# Recognition of a DUF493 domain-containing protein by a nanobody

The target was a DUF493 domain-containing protein from *Aliarcobacter thereius*.

Target sequence: MIDLNQHKLELEYPCSWEYKLVVLENCNVKQIVKQIILEREHNIKESRTSSKGKFKSYTLKMLVHSDDDRTEIFKILGEHKEIKMVL

Starting nanobody, numbered sequentially along the chain: QVQLQESGGGLVQPGGSLRLSCAASGRIDNIFADSWFRQAPGKEREFVAVAYRVIGKAFYADSVQGRFTVSRDDAKNTVYLQMNSLKPEDTAVYYCAIRTSLNRGGDYDYWGQGTQVTVSA

Predicted complex (target, then binder):
Amino acid sequence: MIDLNQHKLELEYPCSWEYKLVVLENCNVKQIVKQIILEREHNIKESRTSSKGKFKSYTLKMLVHSDDDRTEIFKILGEHKEIKMVL
Amino acid sequence: QVQLQESGGGLVQPGGSLRLSCAASGRIDNIFADSWFRQAPGKEREFVAVAYRVIGKAFYADSVQGRFTVSRDDAKNTVYLQMNSLKPEDTAVYYCAIRTSLNRGGDYDYWGQGTQVTVSA
């Protein structure tokens, strides 16, 4: 929960976190995520939003252990050449 | 340019112990994870263990859980694999590998040359 009076995100760790991944339609997202985060437990679900272009959205859900962990994972997902956008 | 080299392998009897080291020839920035793999003759390379730098946690293949332990010495930039209660099926060439946070292709950035571990009577 975000405390709007402080404009600060405070999370209790470890906690479940979701990243939205945008990839090309033909990507093996499960393999790509495995390559990035290796042996971290996770779940990946395809977005139910219809796609008209060459892209698909997925939600990556995983346990994160700290602000540093959460932001590091965000960064390394965004660095991968097959991942076009991370939200 | 940077090379990884494993050491500490050798011949040991069943039930014995070995400690492997993985040393880098130079500086590696932005390490995300240190991993160990092994490959027995005629088999595919298989995962053994991984340690994540930021969270300080290690994960193990089921076949070695409870017998192998990963540790690291940050001052020496060296990771270790302590192998206890060794079995003949642990016989393999052991490799260390490092994934950095700057990897764009999803593969490990560095692989070691391997060290032979042989467990036999």

All structures and binding effects described here were predicted by a model, and none is an experimental finding.

## Mutant 1: F32V+R99K

In the starting nanobody, the first parent, F32 of CDR1 lay against target I37, L38, E72, I73 and I76. R99 of CDR3 touched target I36 and L38 and hydrogen-bonded to the I36 backbone.

In predicted binding, F32V+R99K was a large step backward from the parent, which was retained. No reliable pose emerged. Valine covers less hydrophobic surface than phenylalanine, and lysine lacks arginine's flat, branched hydrogen-bonding group, so either substitution could have been responsible.

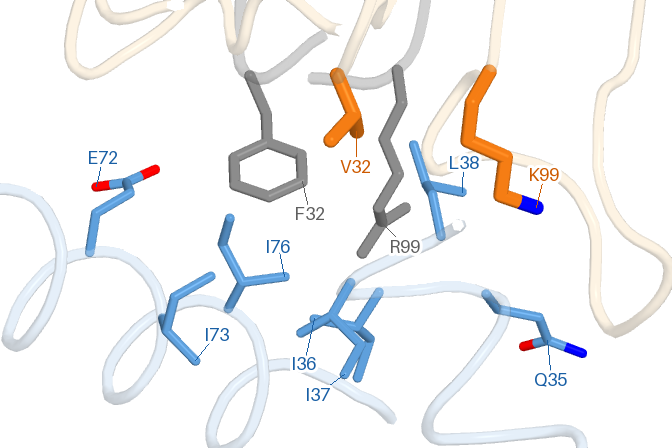
F32V+R99K near target I36, L38, I73 and I76, with old side chains in gray, new ones in orange and target residues in blue. Throughout, dashed lines are the polar contacts of just the one model drawn; the text follows the consensus of the predictions, so the two can differ.

## Mutant 2: I31W+Y52R

The nanobody's I31, in CDR1, had no persistent contact with the target. Y52, in CDR2, rested on target R40 and hydrogen-bonded to the backbone of I37, E39 and R40.

The pair was predicted to hurt binding severely, and the mutant could not be placed with confidence. Arginine at 52 may have lost the backbone bonds while bringing a positive charge close to target R40, although the bulky tryptophan could also have interfered.

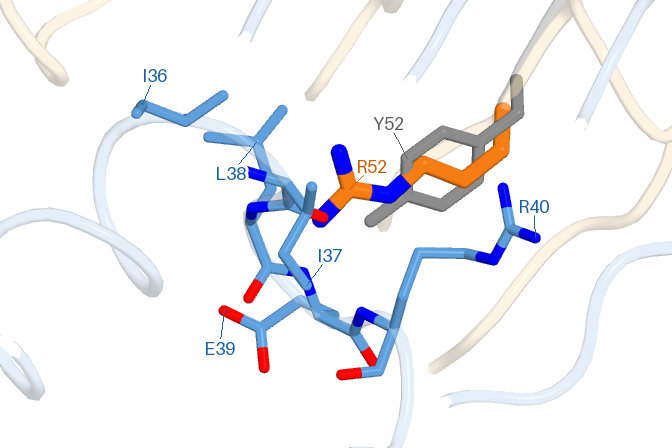
Y52R, overlaid on the parent's pose, beside target I37, E39 and R40.

## Mutant 3: F32N

This substitution put a small amide in place of the ring that met target I37, L38, E72, I73 and I76.

After F32N, the modelled binder held the target far more loosely than the parent did, and its pose was uncertain. This single change established the importance of position 32. Asparagine was probably too short and polar to cover the target's cluster of aliphatic side chains.

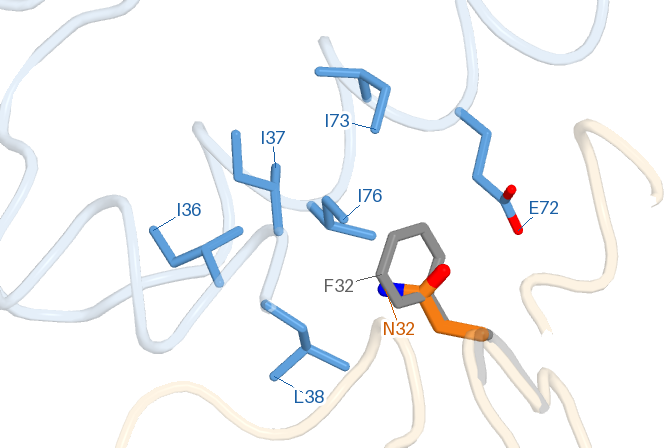
F32N, superimposed on the parent's pose, with target I37, L38, I73 and I76.

## Mutant 4: I31L+F32L

Leucine replaced both CDR1 residues: I31, which lacked a steady target contact, and F32, which covered the patch around target I73 and I76.

Under I31L+F32L, the predicted interaction was strongly disfavoured, with no dependable binding geometry. Leucine preserves hydrophobicity, so the result suggested that position 32 also needed the size or flat face of a ring. A contribution from I31L could not be excluded.

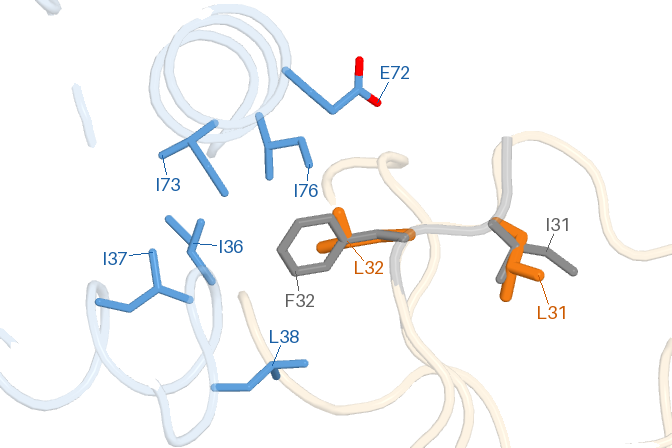
I31L+F32L near target I37, L38, I73 and I76.

## Mutant 5: F59H+S101R

The nanobody's F59, in CDR2, only grazed target R40. S101, in CDR3, touched the helical target residue I76.

In terms of predicted binding, F59H+S101R was an improvement, and it became the parent. H59 lay against target E39, while R101 kept the I76 contact and reached target E72 to form a salt bridge. Arginine plausibly suited this helix because its aliphatic stem could rest on isoleucine while its tip paired with glutamate. The two substitutions' shares of the gain were not separated.

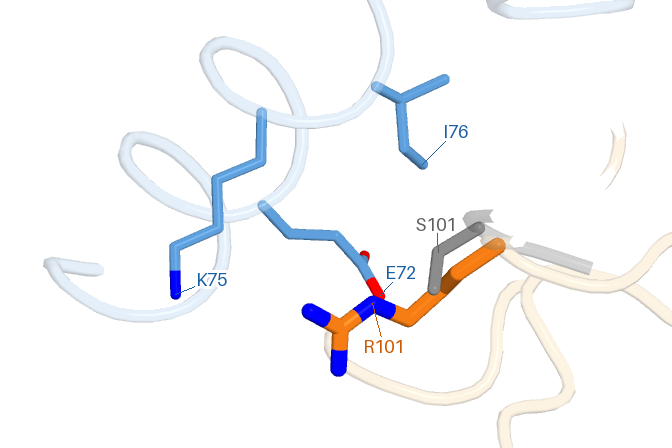
S101R with target E72, K75 and I76.

## Mutant 6: R99G

In the new parent, R99 hydrogen-bonded to the backbone of target Q35 and I36 and leaned on I36 and L38.

R99G was predicted to do great harm to binding, and the model found no convincing pose. Glycine removed the side chain entirely and may also have loosened CDR3. The arginine probably served as an anchor, since backbone carbonyls exposed near the end of a helix are good partners for a guanidinium group.

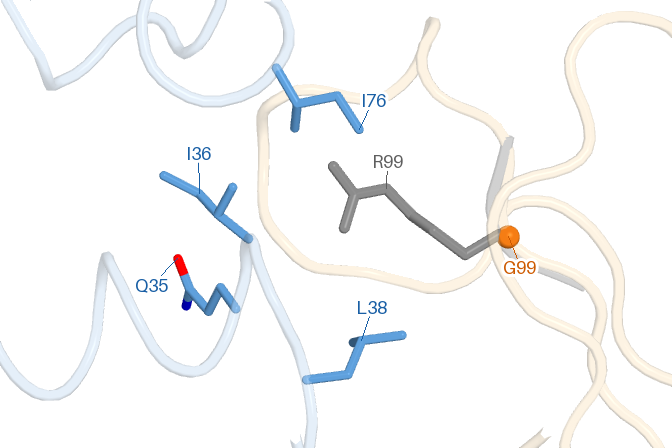
R99G, laid onto the parent's pose, near target Q35, I36 and L38.

## Mutant 7: R99N+R104S

Two CDR3 arginines were exchanged for short polar residues. R99 had engaged target Q35, I36 and L38. R104 had hydrogen-bonded to the backbone of target E79 and, through its own backbone, to that of K81.

With R99N+R104S, the computed hold on the target was much weaker than the parent's, and the placement was unreliable. Neither replacement had arginine's reach or charge, but the pair did not reveal which loss mattered more.

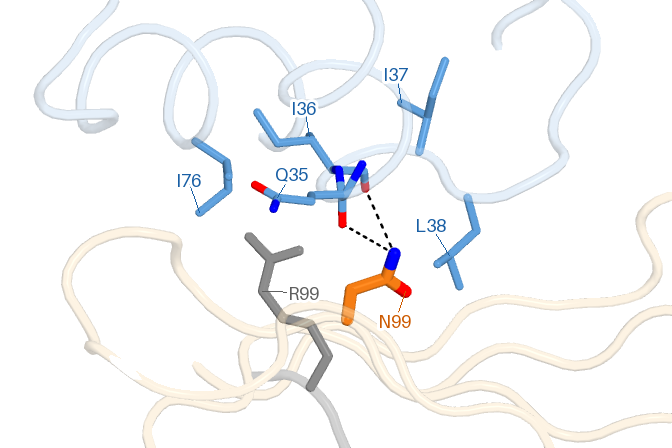
R99N alongside target Q35, I36 and L38.

## Mutant 8: Y52F

This substitution removed only the hydroxyl of Y52, which had touched target L38 and R40 and hydrogen-bonded to the backbone of I37, E39 and R40.

Under Y52F, the modelled interaction was disfavoured. The ring still lay against target L38, E39 and R40, but the hydrogen bonds disappeared. Packing alone was apparently a poorer match for this loop, whose backbone suited a hydroxyl able both to donate and to accept hydrogen bonds.

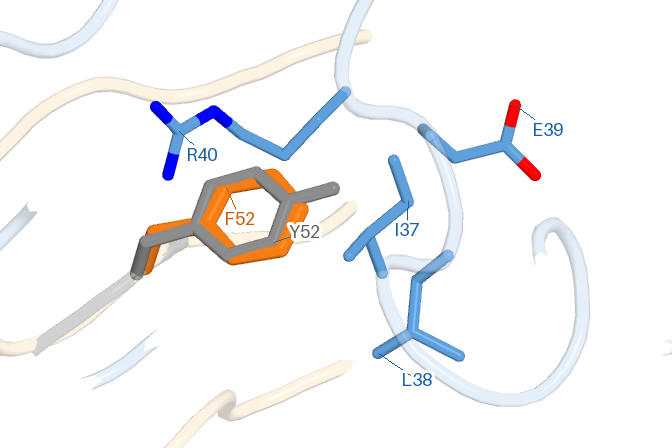
Y52F beside target I37, L38, E39 and R40.

## Mutant 9: V54K+R104N

V54 of CDR2 sat against the acidic target residues D68, D69 and E72. R104 of CDR3 bonded to the backbone of target E79 and K81.

For predicted binding, V54K+R104N was a step back from the parent. K54 touched only target E72 and formed no salt bridge, while N104 had no lasting contact. The nanobody's R101 also shifted, giving up its salt bridge to target E72 for one to E79 and touching K75. Adding a positive charge beside an acidic patch evidently did not make up for the lost contacts.

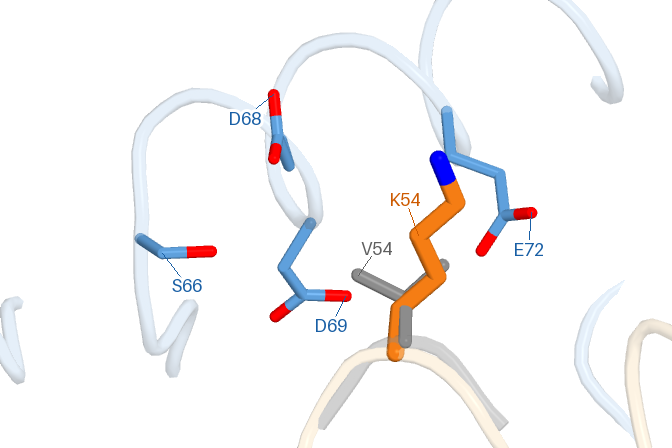
V54K with target D68, D69 and E72.

## Mutant 10: Y52W+G106T

The nanobody's Y52 was bonded to the target backbone at I37, E39 and R40, whereas G106 of CDR3 merely brushed target Q35 and H80.

This combination hurt predicted binding. W52 touched target E39 and R40 but lost the backbone bonds and the L38 contact, and T106 only skimmed Q35. The indole NH apparently could not stand in for the tyrosine hydroxyl, although the threonine's own effect remained unknown.

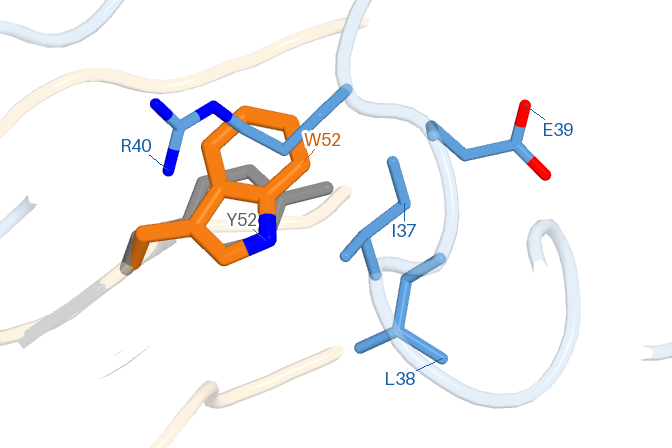
Y52W next to target I37, L38, E39 and R40.

## Mutant 11: Y52F+Y108F

Two nanobody tyrosines gave up their hydroxyls: Y52, bonded to the target backbone at I37, E39 and R40, and Y108 of CDR3, which rested on target L38.

After Y52F+Y108F, the binder was expected to grip more loosely than the parent. F52 touched target L38 and R40 without hydrogen bonding. F108 kept its contact with L38, though the nanobody's R99 lost its own. Y52F alone had been unfavourable and could account for the decline.

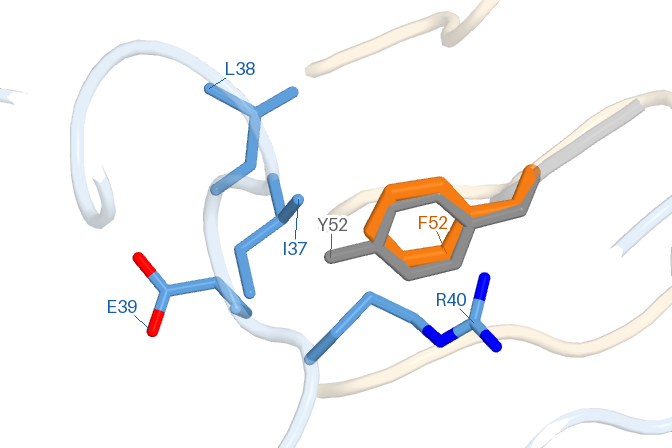
Y52F against the target segment from I37 to R40.

## Mutant 12: R99N

Here asparagine was introduced alone, replacing the arginine that bonded to the backbone of target Q35 and I36 and touched I36 and L38.

Under R99N, the computed interaction was heavily disfavoured, and no trustworthy pose was obtained. This substitution was therefore sufficient to explain mutant 7. An amide can donate hydrogen bonds, but the site probably also required arginine's length and charged tip.

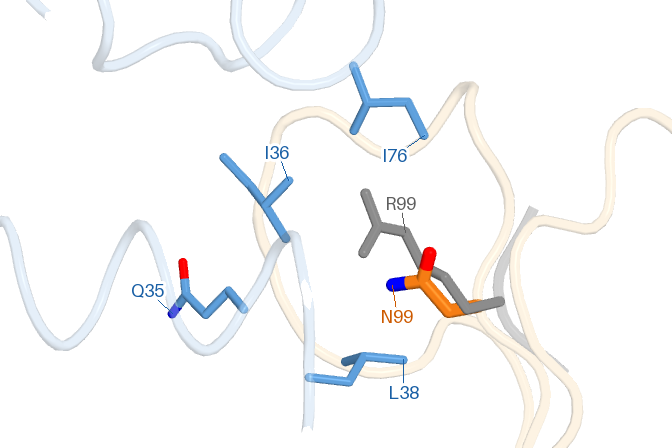
R99N near target Q35, I36, L38 and I76.

## Mutant 13: F32Y

A hydroxyl was added to the CDR1 ring that contacted target I37, L38, E72, I73 and I76.

In modelled binding, F32Y was an improvement, and it was carried forward as the parent. Y32 kept those contacts except the one with target I37, and the nanobody's D107 newly touched target Q35. Retaining the ring probably preserved the hydrophobic fit. No hydrogen bond appeared for the hydroxyl, however, so the contacts did not clearly explain the gain.

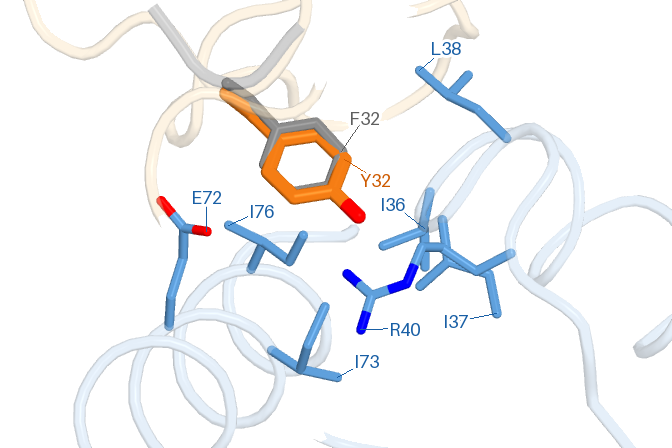
F32Y among target I37, L38, E72, I73 and I76.

## Mutant 14: H59F+R101F

The nanobody's H59, which touched target E39, reverted to phenylalanine. Another phenylalanine replaced R101, which had contacted target I76 and formed a salt bridge with E72.

These substitutions were predicted to damage binding badly, leaving the pose unresolved. Because F59 had been tolerated in the starting design, F101 was the likelier cause, though it was not tested alone. A rigid, uncharged ring could not pair with target E72 and may have crowded the helix.

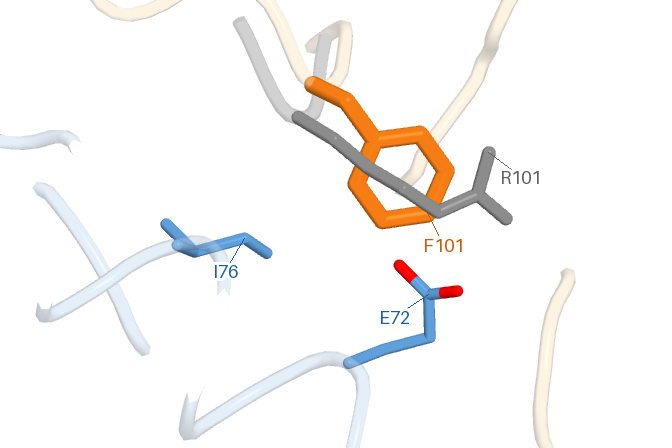
R101F with target E72 and I76.

## Mutant 15: D107E

D107 of CDR3, which lay against target Q35, was lengthened by one methylene without a change in charge.

After D107E, the predicted hold was looser than the parent's. E107 touched target L38 as well as Q35, and the nanobody's R99 gained a bond to the target I36 backbone. However, R104 lost its backbone hydrogen bond with target K81. The longer side chain may have shifted CDR3, at a cost that outweighed the added contacts.

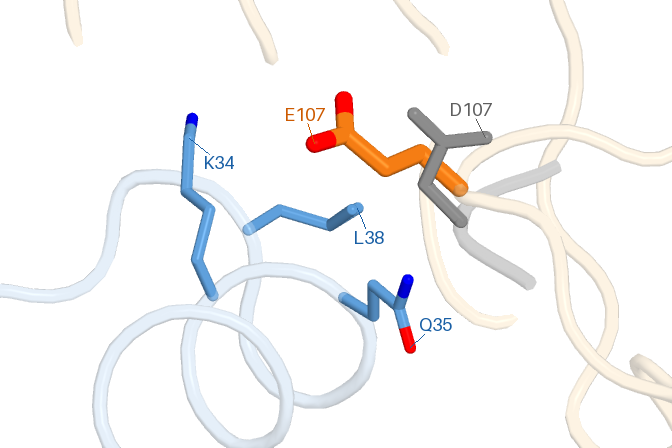
D107E near target K34, Q35 and L38.

## Mutant 16: Y32F+Y52W

The nanobody's Y32 covered target L38, E72, I73 and I76, while Y52 bonded to the target backbone at I37, E39 and R40.

Under Y32F+Y52W, the interaction was predicted to be strongly disfavoured. F32 regained target I37, but D107 of the nanobody lost target Q35. W52 touched target E39 and R40 without hydrogen bonds. The large decline probably combined the reversal of an earlier gain with the loss of the position 52 hydroxyl.

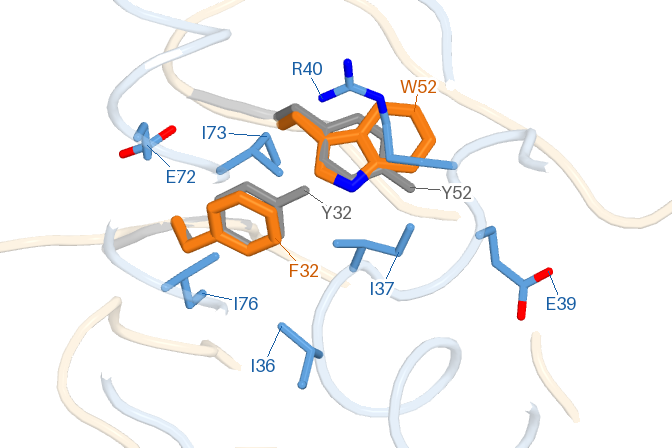
Y32F+Y52W with target I37, E39, R40, I73 and I76.

## Mutant 17: Y52P+H59K

Both substitutions lay in CDR2, where Y52 engaged the target segment from I37 to R40 and H59 touched target E39.

In computed binding, Y52P+H59K fell far behind the parent and yielded no credible pose. Proline offered neither an aromatic ring nor a hydroxyl, and it may have distorted CDR2. Any attraction between the lysine and target E39 was evidently insufficient.

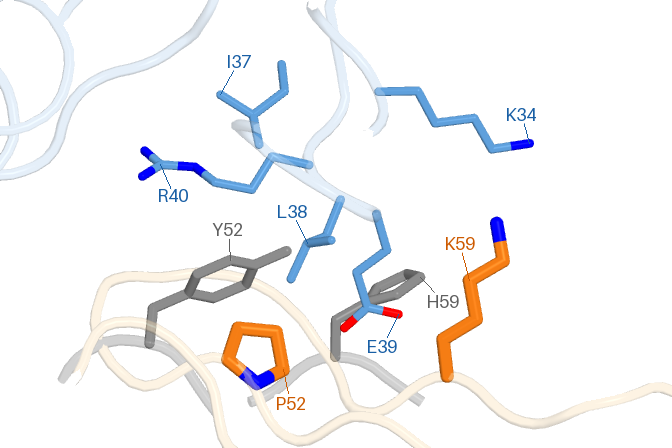
Y52P+H59K near target I37, L38, E39 and R40.

## Mutant 18: R104E+Y108F

In CDR3, R104 lay against target K81 and shared a backbone hydrogen bond with it, while Y108 rested on target L38.

The pair hurt predicted binding greatly. F108 still met target L38, but E104 made only glancing contact with target E79 and K81, and the backbone bond was gone. Charge reversal near E79 was a plausible cause, though Y108F may have contributed. Even a bond between backbones can depend on the side chains that position a loop.

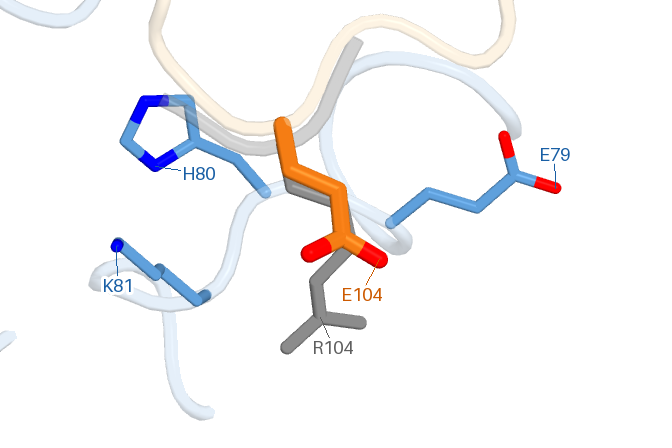
R104E beside target E79, H80 and K81.

## Mutant 19: V54N+I55Y

In CDR2, V54 contacted target D68, D69 and E72, and I55 contacted target H65 and D69.

After V54N+I55Y, the modelled binder held on far more loosely than the parent. N54 kept the valine's contacts and added a hydrogen bond to target E72, while Y55 touched target R40 and H65 but left D69. Elsewhere, the nanobody's R99 lost its packing against target I36, and D107 parted from target Q35. The new bond perhaps failed to repay a wider disturbance in fit, which could not be assigned to either substitution.

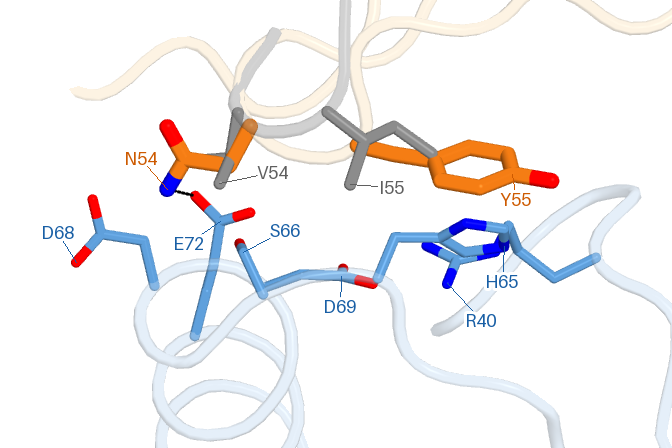
V54N+I55Y with target R40, H65, D68, D69 and E72.

## What the target wants from a binder

The best design was mutant 13, carrying F32Y+F59H+S101R. Its predicted binding was far better than that of the starting nanobody, and its interface was modelled with confidence.

Final sequence: QVQLQESGGGLVQPGGSLRLSCAASGRIDNIYADSWFRQAPGKEREFVAVAYRVIGKAHYADSVQGRFTVSRDDAKNTVYLQMNSLKPEDTAVYYCAIRTRLNRGGDYDYWGQGTQVTVSA

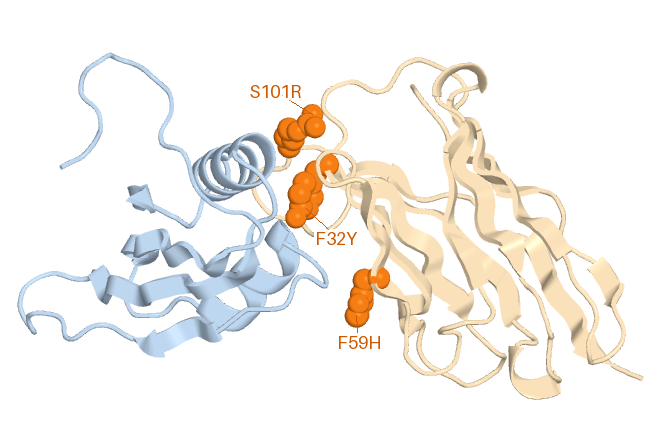
The final complex, with the target in pale blue, the nanobody in pale orange and the side chains that differ from the start as orange spheres.

The predictions favoured three anchors on the nanobody, each supported by single substitutions. Position 32 needed an aromatic ring, preferably tyrosine, over target L38, I73 and I76. Position 52 needed tyrosine, whose hydroxyl engaged the target backbone at I37, E39 and R40. Position 99 needed arginine, reaching the backbone around target Q35 and I36. Aspartate was also preferred to glutamate at 107.

On the less direct evidence of paired substitutions, the predictions favoured R101 across target E72 and I76, H59 beside target E39, R104 by target K81, and compact aliphatic residues at 54 and 55 against the surface from target H65 to E72.

The changes to avoid were shrinking the side chains at 32 or 99, removing the hydroxyl at 52 and, more tentatively, giving up the arginines at 101 and 104. Added contacts did not improve predicted binding when established ones were lost in exchange.